# Minibinder variants against the flagellar rod protein FlgB

The starting design was a 73-residue minibinder that lay against its target, the flagellar basal body rod protein FlgB from Acidobacteriaceae, mainly through binder helices 2 and 4. All structures and binding outcomes here were model predictions, and experiments might show otherwise.

Target sequence: MQITTQMADELERYLKLSTLELKLTAQNMANVDTPGYRTMGFDFETEMKRSVGELEAQRRAEEEGTEMPAEPGIAVGQVDHLLERPDGNNVSMDREGLNMAQAQLQFRAGVELLKHEYSTVMDAIHVDQK

Starting binder: DYPELIREARAAYEEARRQGDRINEKTALRQLLYYLVDSGDPDAIAEAERLSRDSSAARMFFLIAMHEYRRRQ

Structure prediction before any mutation:
Amino acid sequence: MQITTQMADELERYLKLSTLELKLTAQNMANVDTPGYRTMGFDFETEMKRSVGELEAQRRAEEEGTEMPAEPGIAVGQVDHLLERPDGNNVSMDREGLNMAQAQLQFRAGVELLKHEYSTVMDAIHVDQK
Amino acid sequence: DYPELIREARAAYEEARRQGDRINEKTALRQLLYYLVDSGDPDAIAEAERLSRDSSAARMFFLIAMHEYRRRQ
Repeated sequence: MQITTQMADELERYLKLSTLELKLTAQNMANVDTPGYRTMGFDFETEMKRSVGELEAQRRAEEEGTEMPAEPGIAVGQVDHLLERPDGNNVSMDREGLNMAQAQLQFRAGVELLKHEYSTVMDAIHVDQK
Repeated sequence: DYPELIREARAAYEEARRQGDRINEKTALRQLLYYLVDSGDPDAIAEAERLSRDSSAARMFFLIAMHEYRRRQ
């Protein structure tokens, strides 16, 4: 069942990264009044590519019979190019609020898509058993 | 209202790209793809599909937006 596993794996990794994004957005908003606080984020594309590459390396390691090393953590860093207040804080509640709303909406839609993918796989298995 | 939302999201996307701001680029791209798809305009959806080919994140944003759009129809 490789075809459905690959799409489902990508969706699961997307949802995992989206959860981190929602967590960081909430953390940023909670620190809007903290002197010196810097907005935290990560490069979503780089982390998507890294996660997919790790899956491919795991499949290769299984084929060759070698062990995979432990996964490195996600590279969370400061977000640049934001308006900075005199105390060094650069959190924008408007930016973080919009990001959170969009990420929540698409997270819920992503979960529905993943459920649809698994339902399609289960139907295919059922047809094969008839 | 979709033309204005699309115009604003596109401007933010292009600005982030010009600055090399990879984090804000993805935020703006997600917004742009969502508005293009949710508008229901076939030309806008075709543009979203073309944009989606440029990266793994963009492809996921597009597939998820399309699934949500179809489900609401």

On binder helix 2, Arg22 and Arg30 formed salt bridges with target Asp43 and Glu21, Ile23 rested against target loops, and Tyr34 met target Leu105. Helix 4 ran from target Phe44 and Glu45 past Leu11 and Tyr14 to His116. Each new design was made from, and compared with, the best so far, called the incumbent. All mutations were in the binder.

## The ends of the binding helices and the face between

With Arg71Lys in helix 4, predicted binding held steady, and the incumbent stayed. Arginine had only grazed target Glu112, whereas lysine formed a salt bridge with it. Binder Glu68 also came close to that glutamate, so repulsion may have offset the new pairing.

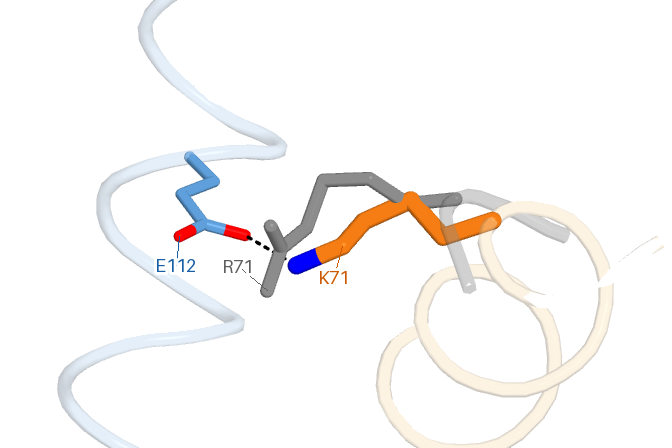
Arg71Lys beside target Glu112, with the old side chain in gray, the new one in orange and the target in blue. Dashes in these pictures mark polar contacts in a single prediction; the description keeps to bonds found in a majority of the models.

The variant carrying Ile23Met and Ile64Trp was predicted to bind far worse. Ile23 had contacted target Gly41, Phe42 and Val79, while Ile64 had sat among target Leu11, Tyr14, Gln106, Ala109 and Gly110. The design could not be placed reliably, and the effects of the two mutations could not be separated.

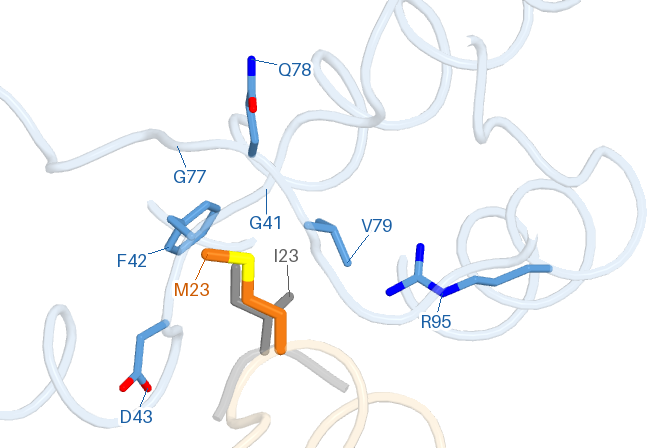
Ile23Met with target Gly41, Phe42, Val79 and Arg95.

For Tyr34Phe in helix 2, the predicted outcome was essentially unchanged affinity, and tyrosine was retained. Both rings lay against target Leu105, suggesting that the hydroxyl contributed little to this hydrophobic contact.

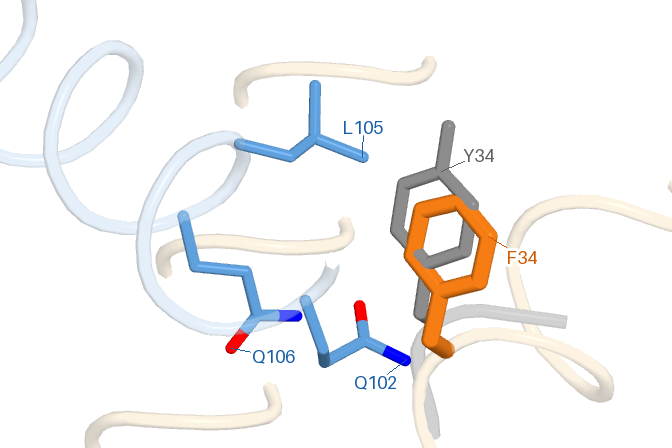
Tyr34Phe with target Gln102, Leu105 and Gln106.

Modelled binding worsened sharply with Arg22Tyr and Ile64Asn, and no dependable pose emerged. Tyrosine lacked the charge behind Arg22's salt bridge to target Asp43, and asparagine put a polar amide at a largely nonpolar contact. Either change could have been responsible.

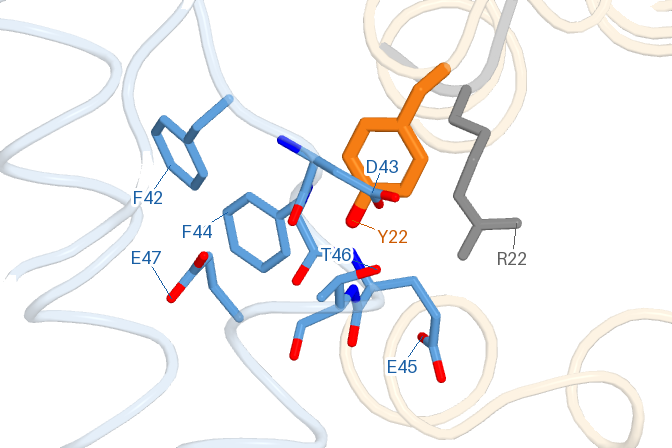
Arg22Tyr, overlaid on the incumbent's pose, near target Asp43, Glu45 and Thr46.

The design combining Ile23Phe and Arg30Pro was expected to bind worse. Phe23 lay against target Arg95 and Asn99 instead of the loops that isoleucine had touched. Pro30 still met target Gln102 but lost the Glu21 salt bridge. Proline may also have strained helix 2, though neither mutation was tested alone.

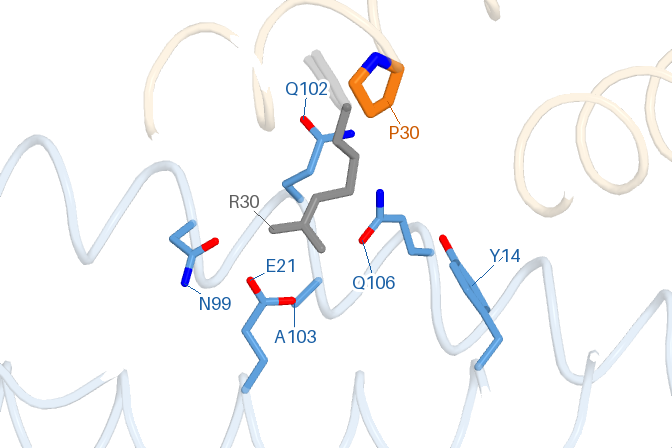
Arg30Pro with target Glu21, Gln102, Ala103 and Gln106.

For His67Ile, the prediction was a large loss of affinity. From helix 4, histidine had contacted target Glu112, Leu113 and His116, and the variant had no trustworthy pose. This partly polar patch may suit a flat, polar ring better than a branched hydrocarbon.

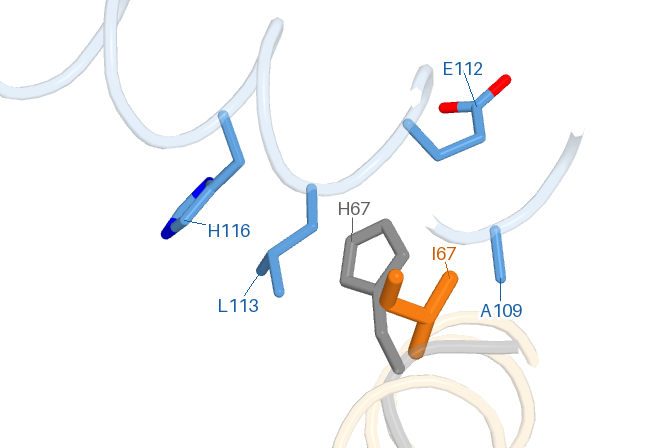
His67Ile with target Ala109, Glu112, Leu113 and His116.

## Around target Phe44 and Glu45

With Lys26Ser in helix 2, predicted binding improved, and this design became the incumbent. Lysine had leaned on target Phe44 and Glu45, which serine hardly reached. Binder Ala57 gained contact with target Met48, while binder Arg30 and Gln31 lost some packing. Removing the long side chain may have let the binder settle differently, but the contacts gave no clear explanation.

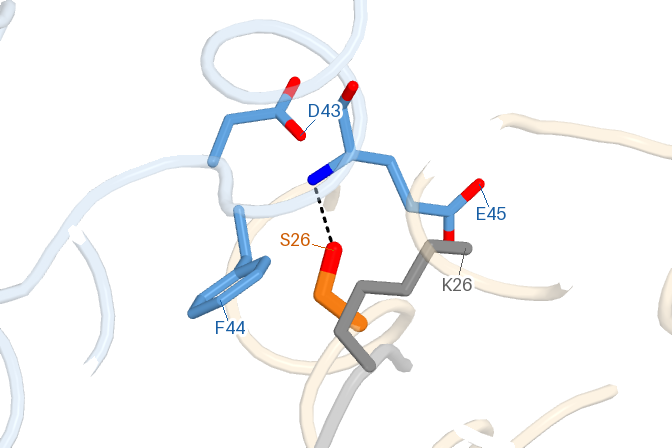
Lys26Ser with target Asp43, Phe44 and Glu45.

The Ala57Phe variant was predicted to bind worse. Near the start of helix 4, phenylalanine touched the same target residues as alanine: Phe44, Glu45 and Met48. The ring found no new partner, and its bulk may have hindered a close approach.

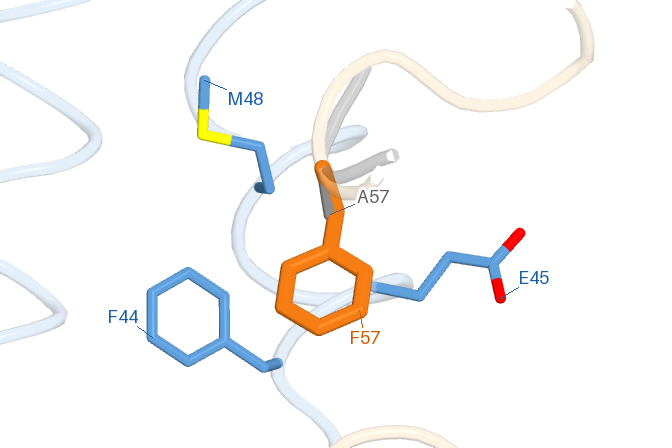
Ala57Phe with target Phe44, Glu45 and Met48.

## Along the target helix from Asn99 to Gly110

For Ile64Trp alone, the computed outcome was a large loss of affinity. Isoleucine had spanned target Leu11 and Tyr14 on one side and Ala109 and Gly110 on the other. Tryptophan kept only Ala109 of these, adding packing and a backbone hydrogen bond at target Leu105. The indole was probably too large for the original space.

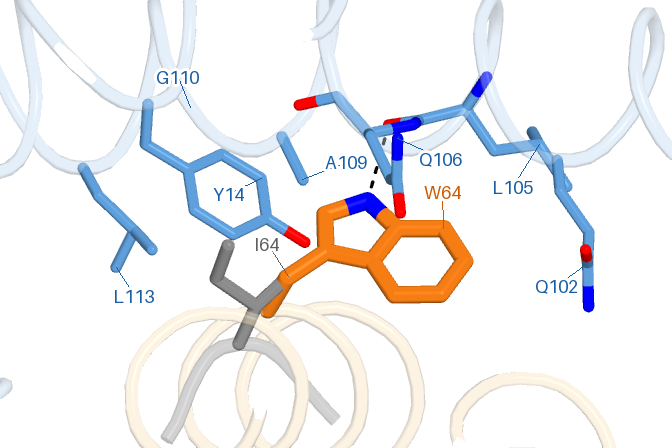
Ile64Trp with target Tyr14, Leu105, Ala109 and Gly110.

Predicted binding worsened with Arg30Tyr. Tyrosine gave up the salt bridge to target Glu21 for contact with target Phe44 and a backbone hydrogen bond with Gln102. These neutral interactions apparently could not replace the charge pair.

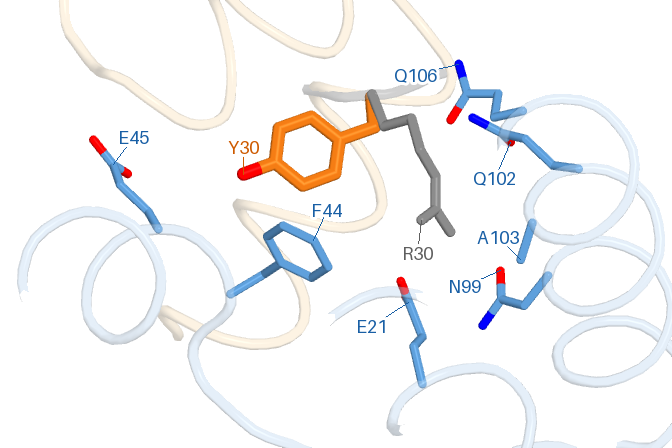
Arg30Tyr with target Glu21, Phe44 and Gln102.

The Tyr34Trp variant was predicted to bind better and became the incumbent, with Ser26 retained. Like tyrosine, tryptophan rested on target Leu105. Its broader ring plausibly covered the leucine more fully, which would also fit the lack of change with phenylalanine.

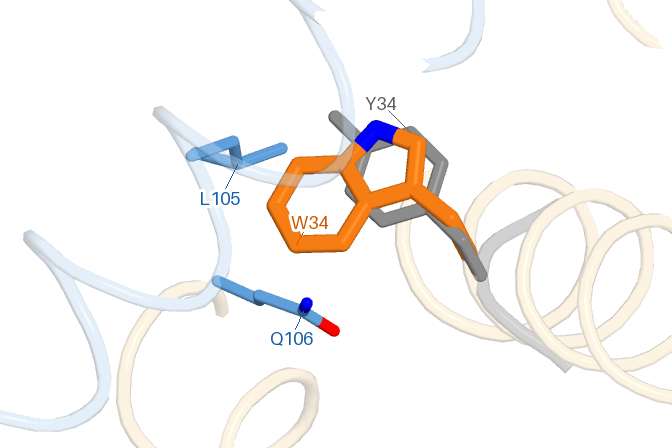
Tyr34Trp with target Leu105 and Gln106.

For Thr27Ile in helix 2, computed affinity was about the same, so threonine stayed. It had only brushed target Glu21, Asn99 and Gln102, whereas isoleucine packed against Asn99. Extra hydrocarbon seemed to offer little among such polar neighbours.

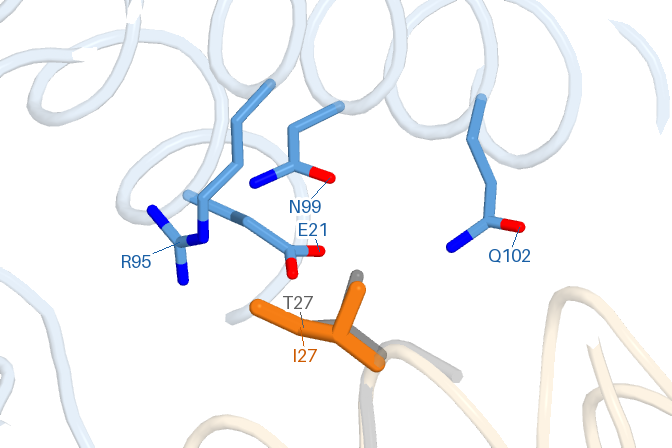
Thr27Ile with target Glu21, Arg95, Asn99 and Gln102.

## The target loops and neighbouring helices

With Gln19His and Arg30Tyr together, modelled binding worsened greatly. In helix 1, His19 preserved the contact with target His81. Tyr30 lay against target Phe44 and hydrogen-bonded to Glu45, but lost arginine's links to target Glu21 and Gln106. Binder Trp34 also came away from target Leu105. Arg30Tyr had already been unfavorable alone, but the share due to Gln19His remained unclear.

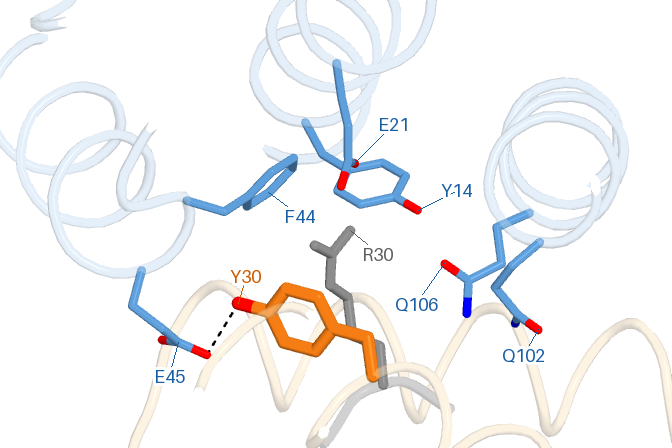
Arg30Tyr with target Glu21, Phe44, Glu45 and Gln106.

The Ala57Asn variant was expected to bind worse. Asparagine still touched target Phe44 and Glu45, but lost the Met48 contact and the backbone hydrogen bond to Glu45. Taken with the phenylalanine result, this suggested that the position needed a small side chain, since both polar and nonpolar bulk did poorly.

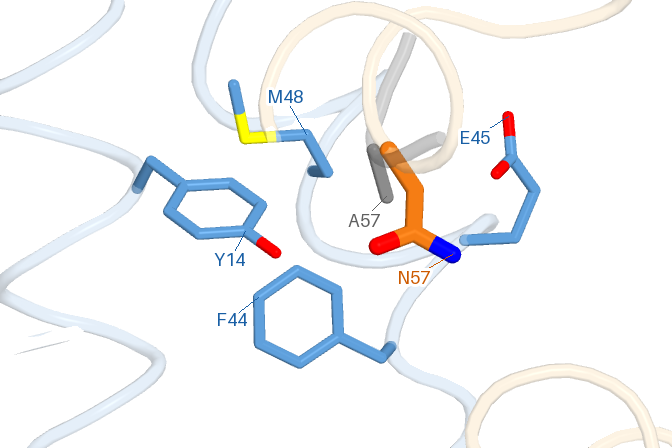
Ala57Asn with target Tyr14, Phe44, Glu45 and Met48.

For Asn24Gln with Gln31Met, both in helix 2, the predicted outcome was a gain of affinity, and both were carried forward. Asn24 had hydrogen-bonded to target Arg95; the longer glutamine lay along that arginine and bonded to target Asn99. Met31 exchanged a backbone hydrogen bond with target Gln102 for hydrophobic contact with Leu98. Binder Asp21 also gained a salt bridge to target Arg95. Either mutation, or both, could have supplied the benefit.

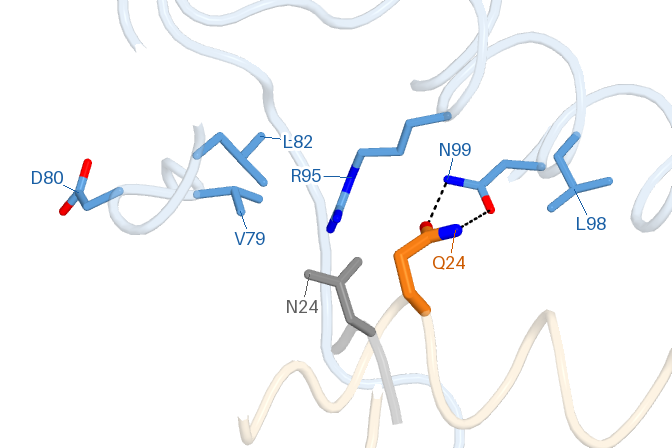
Asn24Gln with target Arg95, Leu98 and Asn99.

Predicted binding fell steeply with Ile23Ala and Arg59Met. Alanine scarcely reached the target loop where isoleucine had covered Gly41 and Phe42. On helix 4, Met59 lost the salt bridge to target Glu10 and found no stable partner. Both losses plausibly mattered, in unknown proportion.

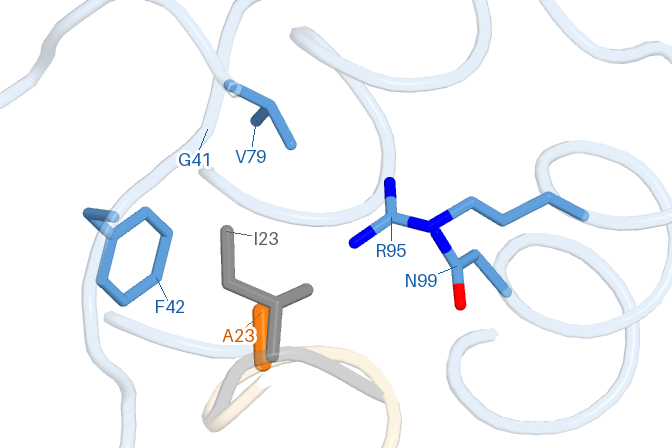
Ile23Ala with target Gly41, Phe42 and Arg95.

## The target's N-terminal helix

The design with Arg30Leu and Met60Asn was predicted to bind far worse and had no reliable placement. Leucine could not reproduce arginine's polar bonds to target Glu21 and Gln106. Asparagine was shorter and more polar than the methionine that had stretched across target Met7, Glu10, Leu11 and Tyr14. Either mismatch might have explained the result.

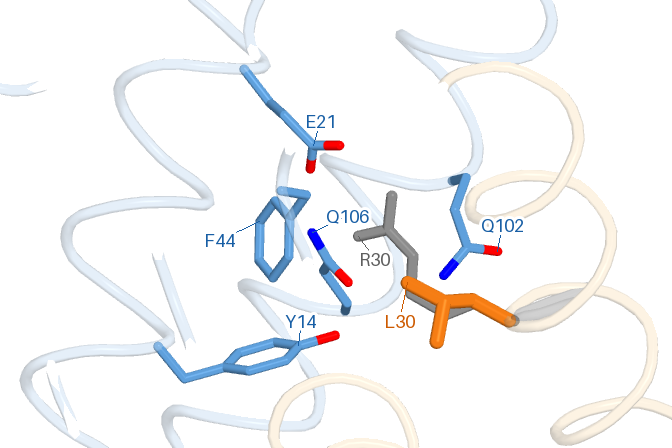
Arg30Leu, overlaid on the incumbent's pose, near target Glu21, Gln102 and Gln106.

For Leu63Arg in helix 4, the prediction was little change in affinity, and the incumbent stayed. Both side chains contacted target Met7, so the aliphatic part of arginine may have stood in for leucine.

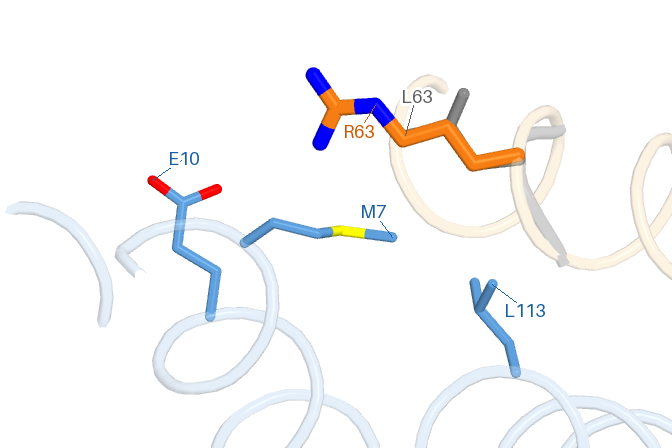
Leu63Arg with target Met7, Glu10 and Leu113.

## The interface as a whole

The best design carried Asn24Gln, Lys26Ser, Gln31Met and Tyr34Trp. It was predicted to bind far better than the starting design, and its interface was modelled with confidence.

Final binder: DYPELIREARAAYEEARRQGDRIQESTALRMLLWYLVDSGDPDAIAEAERLSRDSSAARMFFLIAMHEYRRRQ

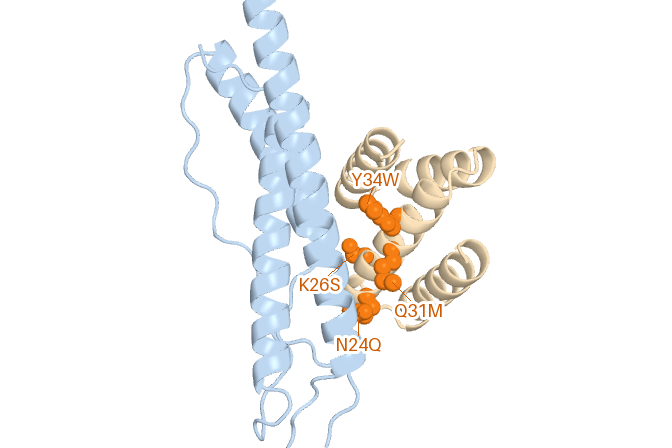
The final complex, with the target in pale blue, the binder in pale orange and side chains that differ from the start as orange spheres.

On binder helix 2, the predictions favored isoleucine at 23 against the target's Gly41–Phe42 loop, serine over lysine at 26, arginine at 30 to pair with target Glu21, and a broad aromatic at 34 over target Leu105. Gln24 and Met31 were favored as a pair, offering a hydrogen bond to target Asn99 and a nonpolar partner for Leu98.

On helix 4, they favored a small residue at 57, a compact hydrophobic one at 64 and histidine at 67. Binder Met60 and the salt-bridging Arg22 and Arg59 also seemed worth keeping, though each was changed only alongside another mutation. Positions 27, 63 and 71 tolerated the substitutions tried.

The changes to avoid, according to the predictions, were added bulk at 57 or 64, loss of the positive charge at 30, and isoleucine at 67. The value of a larger side chain depended on its place: tryptophan raised predicted affinity at 34 and sharply lowered it at 64.